# A minibinder for a Pantoea toxin

The target is a toxin from Pantoea.

Target sequence: MTLKISQEAQEDIHDIRRYTAKNWGKAKAIEYILQLQLTMKTLEKSPQLGIERDEIRAGARSFPCGRHIIFYRALADGIVVTAVLGQLQDPKRHL

Starting binder: HLSAEERKRLARVRIDALIEEASDPAKSLEEQSFAINELLVMIKAGEGSASDLERAIRKVEKAGKKSKDPKYRRETEQRVSALKSILEEIKAQ

Structure prediction before any mutation:
């Protein structure tokens, strides 16, 4: 099983951690990042759980977690997380 | 501070609501997926059980089979398959 996180998605997670820590404190940021990571592990094991997003890019899938949407694609034995975007962003406008 | 019994009661109410949202044909795929993830988080935290996930799977599958929308049918078939795999992992723990 392989969970890969692209450079763009790593930057997204870093920004989320900073923003959450600034607004709700370090403890809440740690809890929230753990929730994102655990959700990514679930998707790694069961990639079909997320919504198909072929209209954005062939093979793309998305799945919401908290205030964000995890974008990923399936690999033979896991996933690559390609972006983590805020739910207030309209995917049709920004992707 | 909520008592243990009060927390258990509130969890049951929320779990039932999440199952309804996950299988509600008036909700978008995104809204249904949000409910599914919230349900999985609660079950893994010990606030729900494998039986709650089994019930969700049955209702999601029924909703998909009623739909004439090919995309919705395909998405719900994939969800059901994924949720059944997750259910087996939870039971093995």
């Amino acid at each position: 099983m392989t969970l890969k996180i692209s450079q763009e998605a790593q930057e997204d997670i870093h920004d989320i951690r900073r923003y959450t820590a600034k607004n709700w404190g370090k403890a809440k940021a740690i809890e929230y990042i753990l929730q994102l990571q655990l959700t990514m592990k679930t998707l790694e094991k069961s990639p079909q759980l997320g919504i198909e997003r072929d209209e954005i890019r062939a093979g793309a899938r998305s799945f919401p977690c908290g205030r964000h949407i995890i974008f990923y694609r399936a690999l033979a034995d896991g996933i690559v997380v390609t972006a983590v975007l805020g739910q207030l962003q309209d995917p049709k406008r920004h992707l | 501070h909520l008592s243990a019994e009060e927390r258990k009661r509130l969890a049951r109410v929320r779990i039932d609501a999440l199952i309804e949202e996950a299988s509600d044909p008036a909700k978008s795929l995104e809204e249904q997926s949000f409910a599914i993830n919230e349900l999985l988080v609660m079950i893994k935290a010990g606030e729900g059980s494998a039986s709650d996930l089994e019930r969700a799977i049955r209702k999601v599958e029924k909703a998909g089979k009623k739909s004439k929308d090919p995309k919705y049918r395909r998405e719900t078939e994939q969800r059901v398959s994924a949720l059944k795999s997750i259910l087996e992992e939870i039971k093995a723990q």

All structures and effects described here come from computational prediction, and real binding may differ.

## E30G and S33E

In the starting design, the first parent, Glu30 on helix 2 touches the target's Ile51 and forms a salt bridge with its Arg53. The binder's Ser33 lies against target Phe63 and Pro64. With E30G and S33E in place, the binder is predicted to underperform the parent by far.

The mutant has no reliable bound arrangement. Glycine may loosen the helix, and glutamate may put bulk and charge against a nonpolar surface, but the effects cannot be separated.

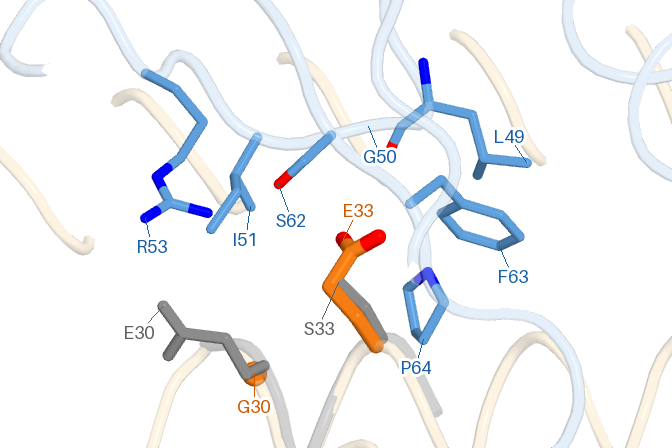
E30G and S33E near target Ile51, Arg53, Phe63 and Pro64, with old side chains gray, new ones orange and target residues blue. Each close-up shows one of several predicted models, with close polar atoms joined by dashes; the text goes by what most predictions agree on, which may be fewer bonds.

## N37I and E75F

The binder's Asn37 touches target Phe63 and hydrogen-bonds to the Pro64 backbone. Glu75, on helix 4, touches target Ile51 and Glu52 and bonds to the latter's backbone, bringing like charges close. It would seem that N37I with E75F leaves predicted affinity about where it was, and the parent stays.

Ile37 keeps the Phe63 contact, Phe75 only grazes Ile51, and both backbone bonds disappear. Relief of charge repulsion may offset these losses.

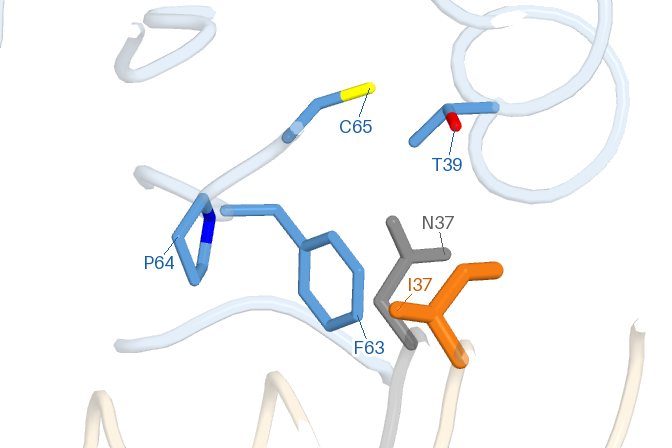
N37I beside target Thr39, Phe63 and Pro64.

## F34W

The binder's Phe34, on helix 2, rests on target Pro64. For F34W, computed binding is higher, and this mutant becomes the parent.

Trp34 retains the proline contact and adds a hydrogen bond to the target's Gly66 backbone. Aromatic rings pair well with proline, and the indole also offers an NH donor that phenylalanine lacks, which probably explains the gain.

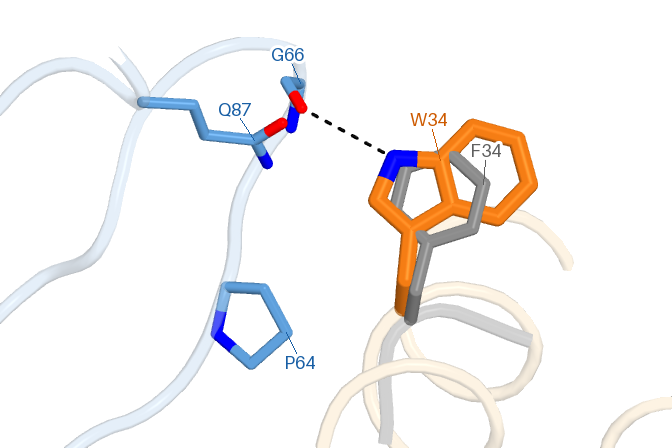
F34W beside target Pro64 and Gly66.

## L83F

Leu83, on the binder's helix 4, meets target Leu49. L83F is predicted to leave the design a far weaker binder, and the parent stays.

Phe83 finds no lasting contact, and the binder's Ile86 loses target Ser46. The rigid ring probably fits poorly where leucine sat, so hydrophobicity alone seems insufficient here.

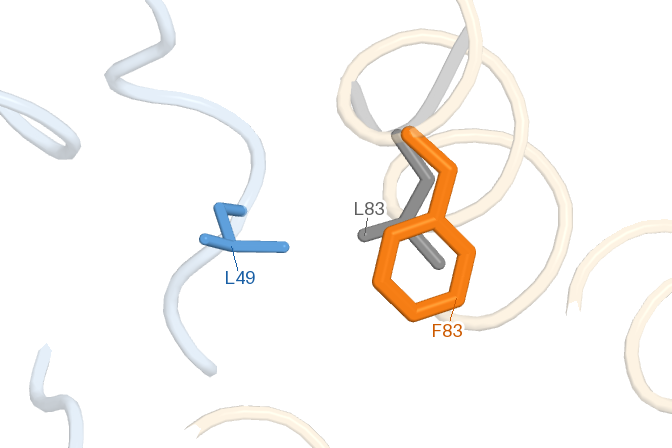
L83F beside target Leu49.

## L29Y and E75R

The binder's Leu29 and Glu75 both touch target Ile51, with Glu75 also bonded to the Glu52 backbone. When L29Y and E75R are introduced into the parent, modelled binding declines sharply, and both are dropped.

Each new residue still touches Ile51, but the backbone bond goes, as do the hydrogen bonds from binder Gln78 to target Glu52 and Arg61. Two larger side chains may crowd this loop, although neither can be blamed individually.

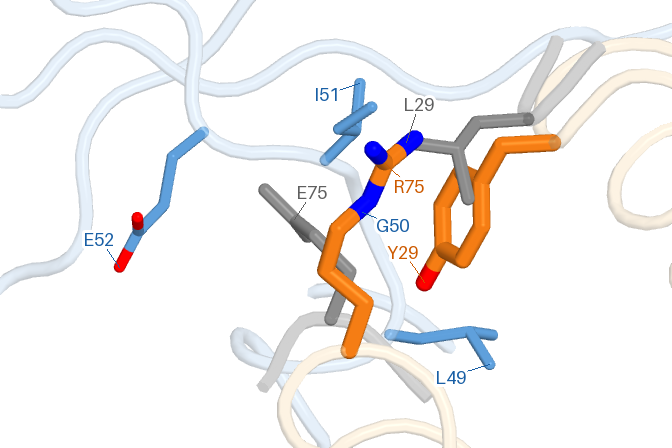
L29Y and E75R beside target Leu49, Gly50, Ile51 and Glu52.

## E75H and R79M

The binder's Glu75 still sits near the like charge of target Glu52, while its Arg79 only brushes target Gln48, Leu49 and Ile51. With E75H and R79M in place, the binder is predicted to outbind the parent, and both are carried forward.

His75 keeps the Ile51 contact, Met79 lightly touches Gln48 and Leu49, and the binder's Arg74 settles against Glu52. Removing the repulsion may help, as may placing a nonpolar chain near Leu49, but the credit belongs to the pair.

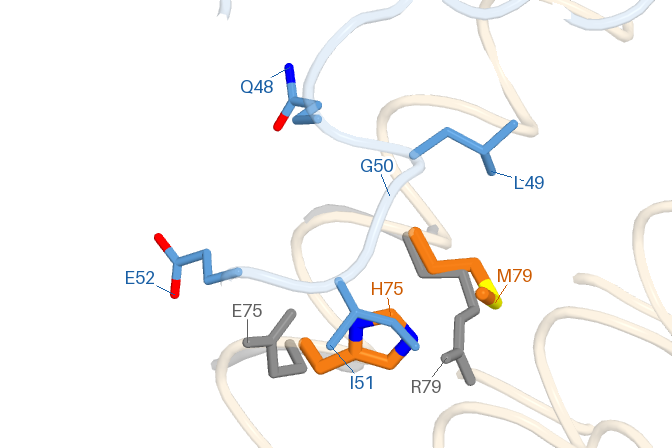
E75H and R79M beside target Gln48, Leu49, Ile51 and Glu52.

## S33T

The binder's Ser33 sits against target Phe63 and Pro64. It would seem that S33T leaves predicted affinity lower, so serine stays.

Thr33 keeps these contacts and also reaches target Ile51, so the contacts alone do not explain the decline. The added methyl may crowd a tight space, and β-branching is less favorable in a helix.

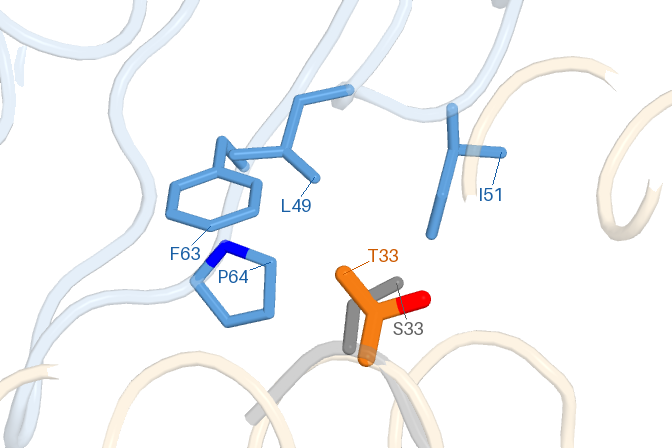
S33T among target Ile51, Phe63 and Pro64.

## V41M and K44Y

On the binder's helix 2, Val41 touches target Gln35 and Lys44 hydrogen-bonds to target Thr42. For V41M with K44Y, computed binding is higher, giving a new parent.

Met41 extends to Leu38 while retaining Gln35, Tyr44 preserves the Thr42 bond, and the binder's Asn37 now touches target Thr39. A longer, flexible side chain plausibly covers this target helix better, though tyrosine may contribute too.

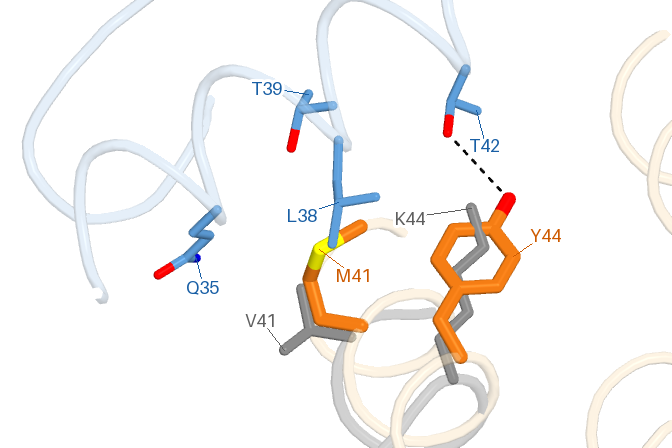
V41M and K44Y along target Gln35, Leu38, Thr39 and Thr42.

## A82Q

Ala82, on the binder's helix 4, lies against target Gln48 and Leu49. A82Q is predicted to leave the design about as good a binder, and it is not retained.

Gln82 additionally reaches Ser46 and hydrogen-bonds to the Gln48 backbone, but the binder's Tyr44 and Ile86 both lose target Thr42. Gains and losses seem to cancel.

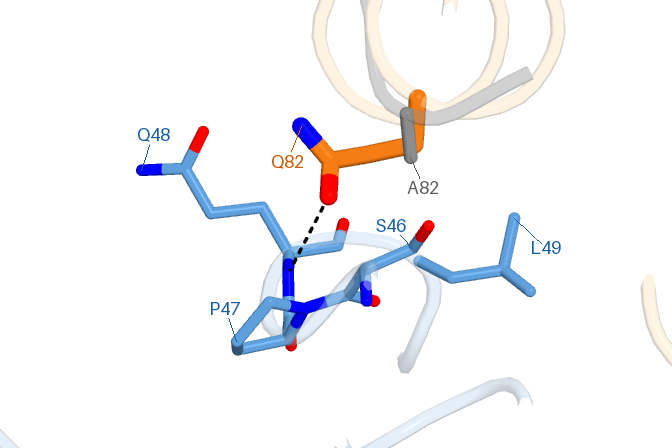
A82Q beside target Ser46, Gln48 and Leu49.

## L29K and E30D

In this parent, Leu29 and Glu30 both touch target Ile51. When L29K and E30D are introduced, modelled binding holds roughly steady, and the parent stays.

Lys29 still meets Ile51, presumably through its aliphatic stem, while Asp30 trades that contact for a salt bridge with target Arg53. The binder's His75 loses Ile51 and its Met79 loses Leu49, perhaps offsetting the new ion pair.

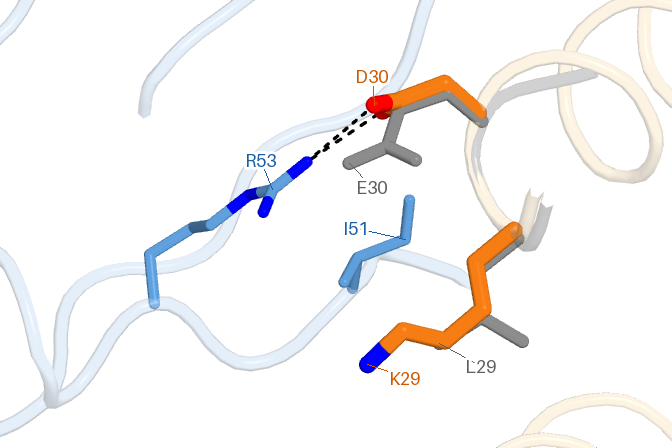
L29K and E30D beside target Ile51 and Arg53.

## Q78K and E89L

The binder's Gln78 hydrogen-bonds to target Glu52 and Arg61, and its Glu89 forms a salt bridge with target Lys45. With Q78K and E89L in place, the binder appears in prediction to roughly match the parent, and neither is kept.

Lys78 pairs with Glu52 but approaches the positive Arg61, so attraction probably comes with repulsion. Glutamine's neutral amide can serve both partners. Leu89 substitutes nonpolar contact with Lys45 for the salt bridge.

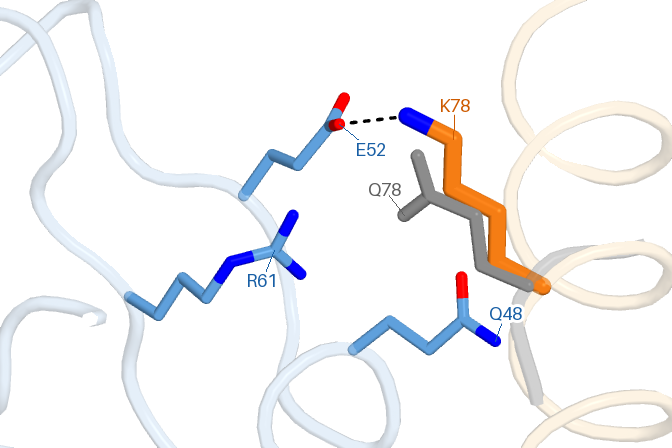
Q78K beside target Gln48, Glu52 and Arg61.

## E30Y

The binder's Glu30 rests against target Ile51. It would seem that E30Y leaves predicted affinity essentially unchanged, so glutamate stays.

Tyr30 touches target Pro64, Ile69 and Arg93 instead. This position apparently has room for quite different side chains, and exchanging one patch for another brings no clear benefit.

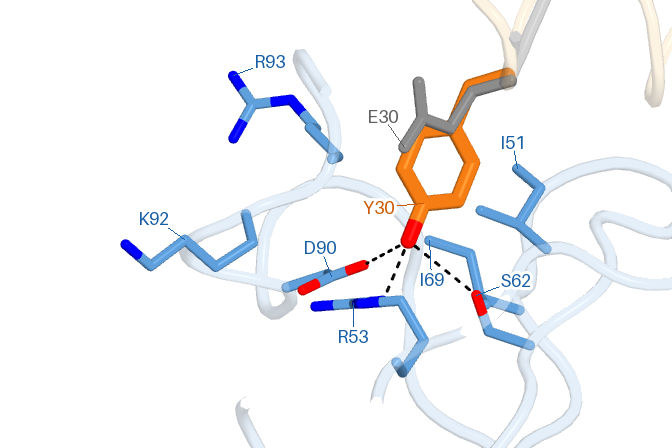
E30Y with target Ile51, Arg53, Ile69 and Arg93.

## M41I and R74Q

The binder's Met41 touches target Gln35 and Leu38, and its Arg74 lies against target Glu52 in a salt bridge. For M41I with R74Q, computed binding is about steady, and the parent stays.

Ile41 reaches only Gln35, Gln74 scarcely meets Glu52, and the binder's Tyr44 and Ile86 lose target Thr42. The contacts do not explain this tolerance, which suggests that neither the Leu38 contact nor the salt bridge is essential.

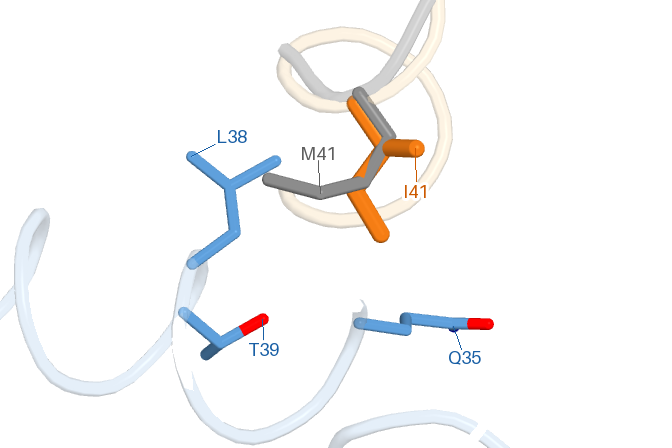
M41I beside target Gln35, Leu38 and Thr39.

## N37V

The binder's Asn37 now hydrogen-bonds to target Thr39 and touches both it and Phe63. N37V is predicted to leave the design a much weaker binder, and asparagine stays.

Val37 keeps only Phe63. Hydrogen bonds from binder Trp34 to the target's Gly66 backbone and from binder Glu38 to target Gln35 also vanish. Asparagine may support a polar network in this parent. The similarly nonpolar isoleucine was tolerated earlier, but alongside E75F and before Trp34 was present.

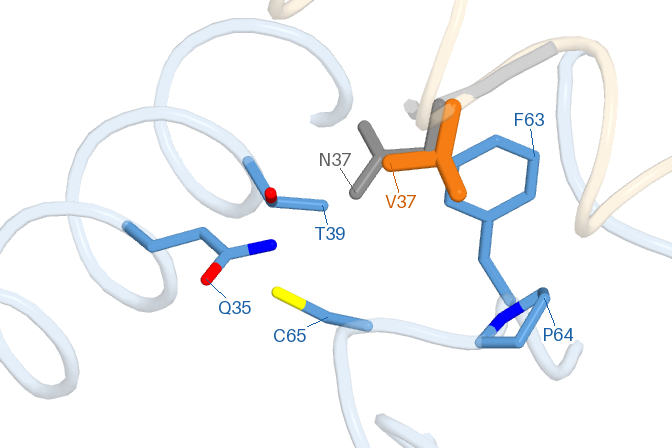
N37V among target Gln35, Thr39, Phe63 and Pro64.

## H75R

The binder's His75 touches target Ile51. When H75R is introduced into the parent, modelled binding holds about steady, and histidine stays.

Arg75 retains Ile51 and hydrogen-bonds to the target backbone at Leu49 and Gly50. In possible compensation, binder Gln78 loses its bond to target Arg61 and binder Met79 loses Leu49. The earlier decline with arginine here therefore probably involved Tyr29 or that parent's other differences, such as the nearby positive Arg79.

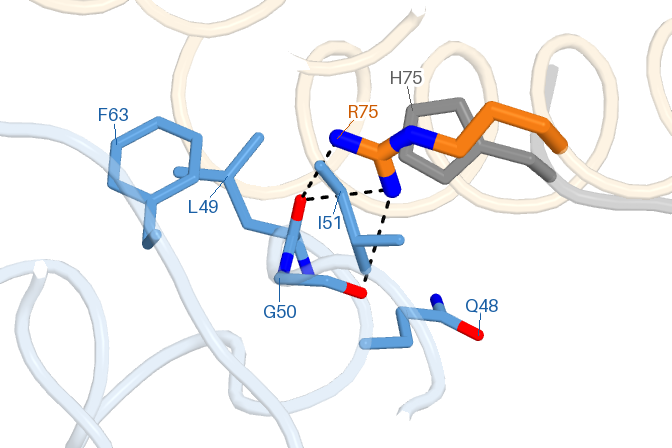
H75R beside target Leu49, Gly50 and Ile51.

## S33R and L83M

The binder's Ser33 meets target Phe63 and Pro64, and its Leu83 meets target Leu49. With S33R and L83M in place, the binder is predicted to fall far short of the parent, which stays.

No dependable complex emerges. Arginine is probably too large for a site where even threonine was unfavorable, but position 83 has also been sensitive and may share the blame.

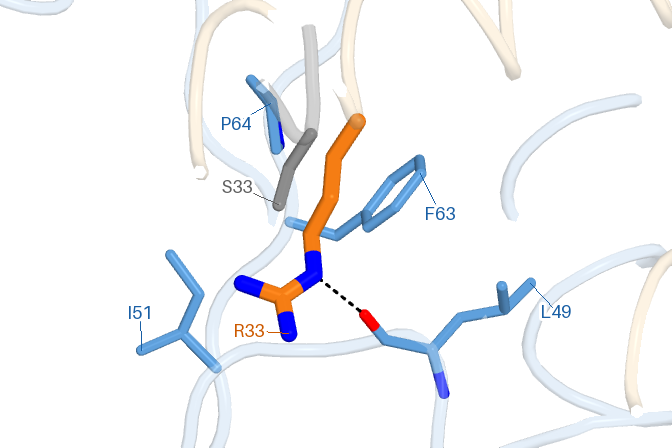
S33R among target Leu49, Ile51, Phe63 and Pro64.

## M41T and A82L

The binder's Met41 touches target Gln35 and Leu38, while its Ala82 faces target Gln48 and Leu49. It would seem that M41T with A82L leaves predicted affinity far lower, and both are dropped.

The binding arrangement becomes uncertain. Threonine may give up useful nonpolar surface, or leucine's branched shape may fit badly where glutamine was accommodated. The pair cannot distinguish these possibilities.

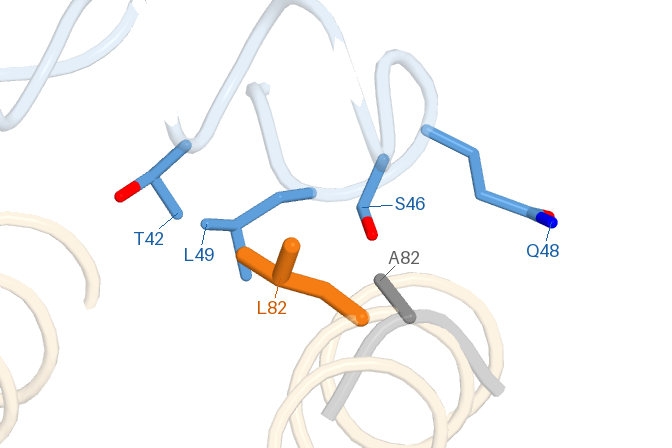
A82L, laid onto the earlier design's pose, near target Thr42, Ser46, Gln48 and Leu49.

## The resulting design

The best design carries F34W, V41M, K44Y, E75H and R79M. It is predicted to bind far better than the starting design, with a confidently modelled interface.

Final sequence: HLSAEERKRLARVRIDALIEEASDPAKSLEEQSWAINELLMMIYAGEGSASDLERAIRKVEKAGKKSKDPKYRRHTEQMVSALKSILEEIKAQ

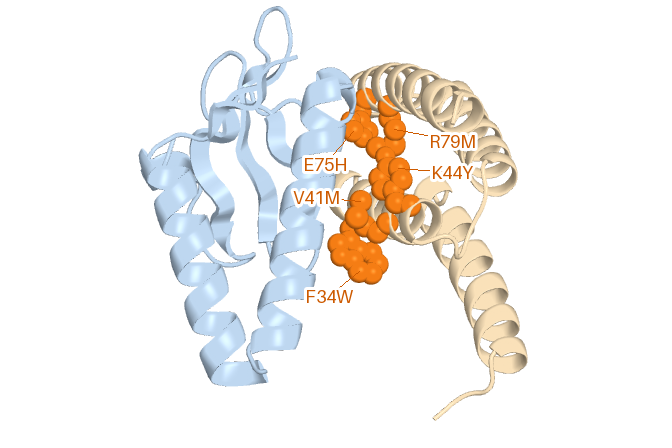
The whole final complex, with the target pale blue, the binder pale orange and side chains that differ from the start shown as orange spheres.

## What this target wants from a binder

Binder helices 2 and 4 carry the interface. On helix 2, the predictions favor a small serine at 33 against target Phe63 and Pro64, tryptophan at 34 to cover Pro64 and bond to the Gly66 backbone, and asparagine at 37 to bond to Thr39. Met41 and Tyr44 are favored as a pair along the target helix from Gln35 to Thr42.

On helix 4, they favor leucine at 83 against target Leu49, and His75 together with Met79 beside Ile51 and Leu49, which removes an acid from near Glu52. Neutral Gln78 suits the oppositely charged target Glu52 and Arg61. Binder positions 30, 74, 78 and 89 accept some alternatives without predicted gain, as do 75 with arginine and 82 with glutamine.

The predictions argue against enlarging binder residue 33, placing valine at 37 or phenylalanine at 83, and combining Tyr29 with Arg75 or Thr41 with Leu82. A new hydrogen bond or salt bridge often brings no computed benefit when neighboring contacts are lost with it.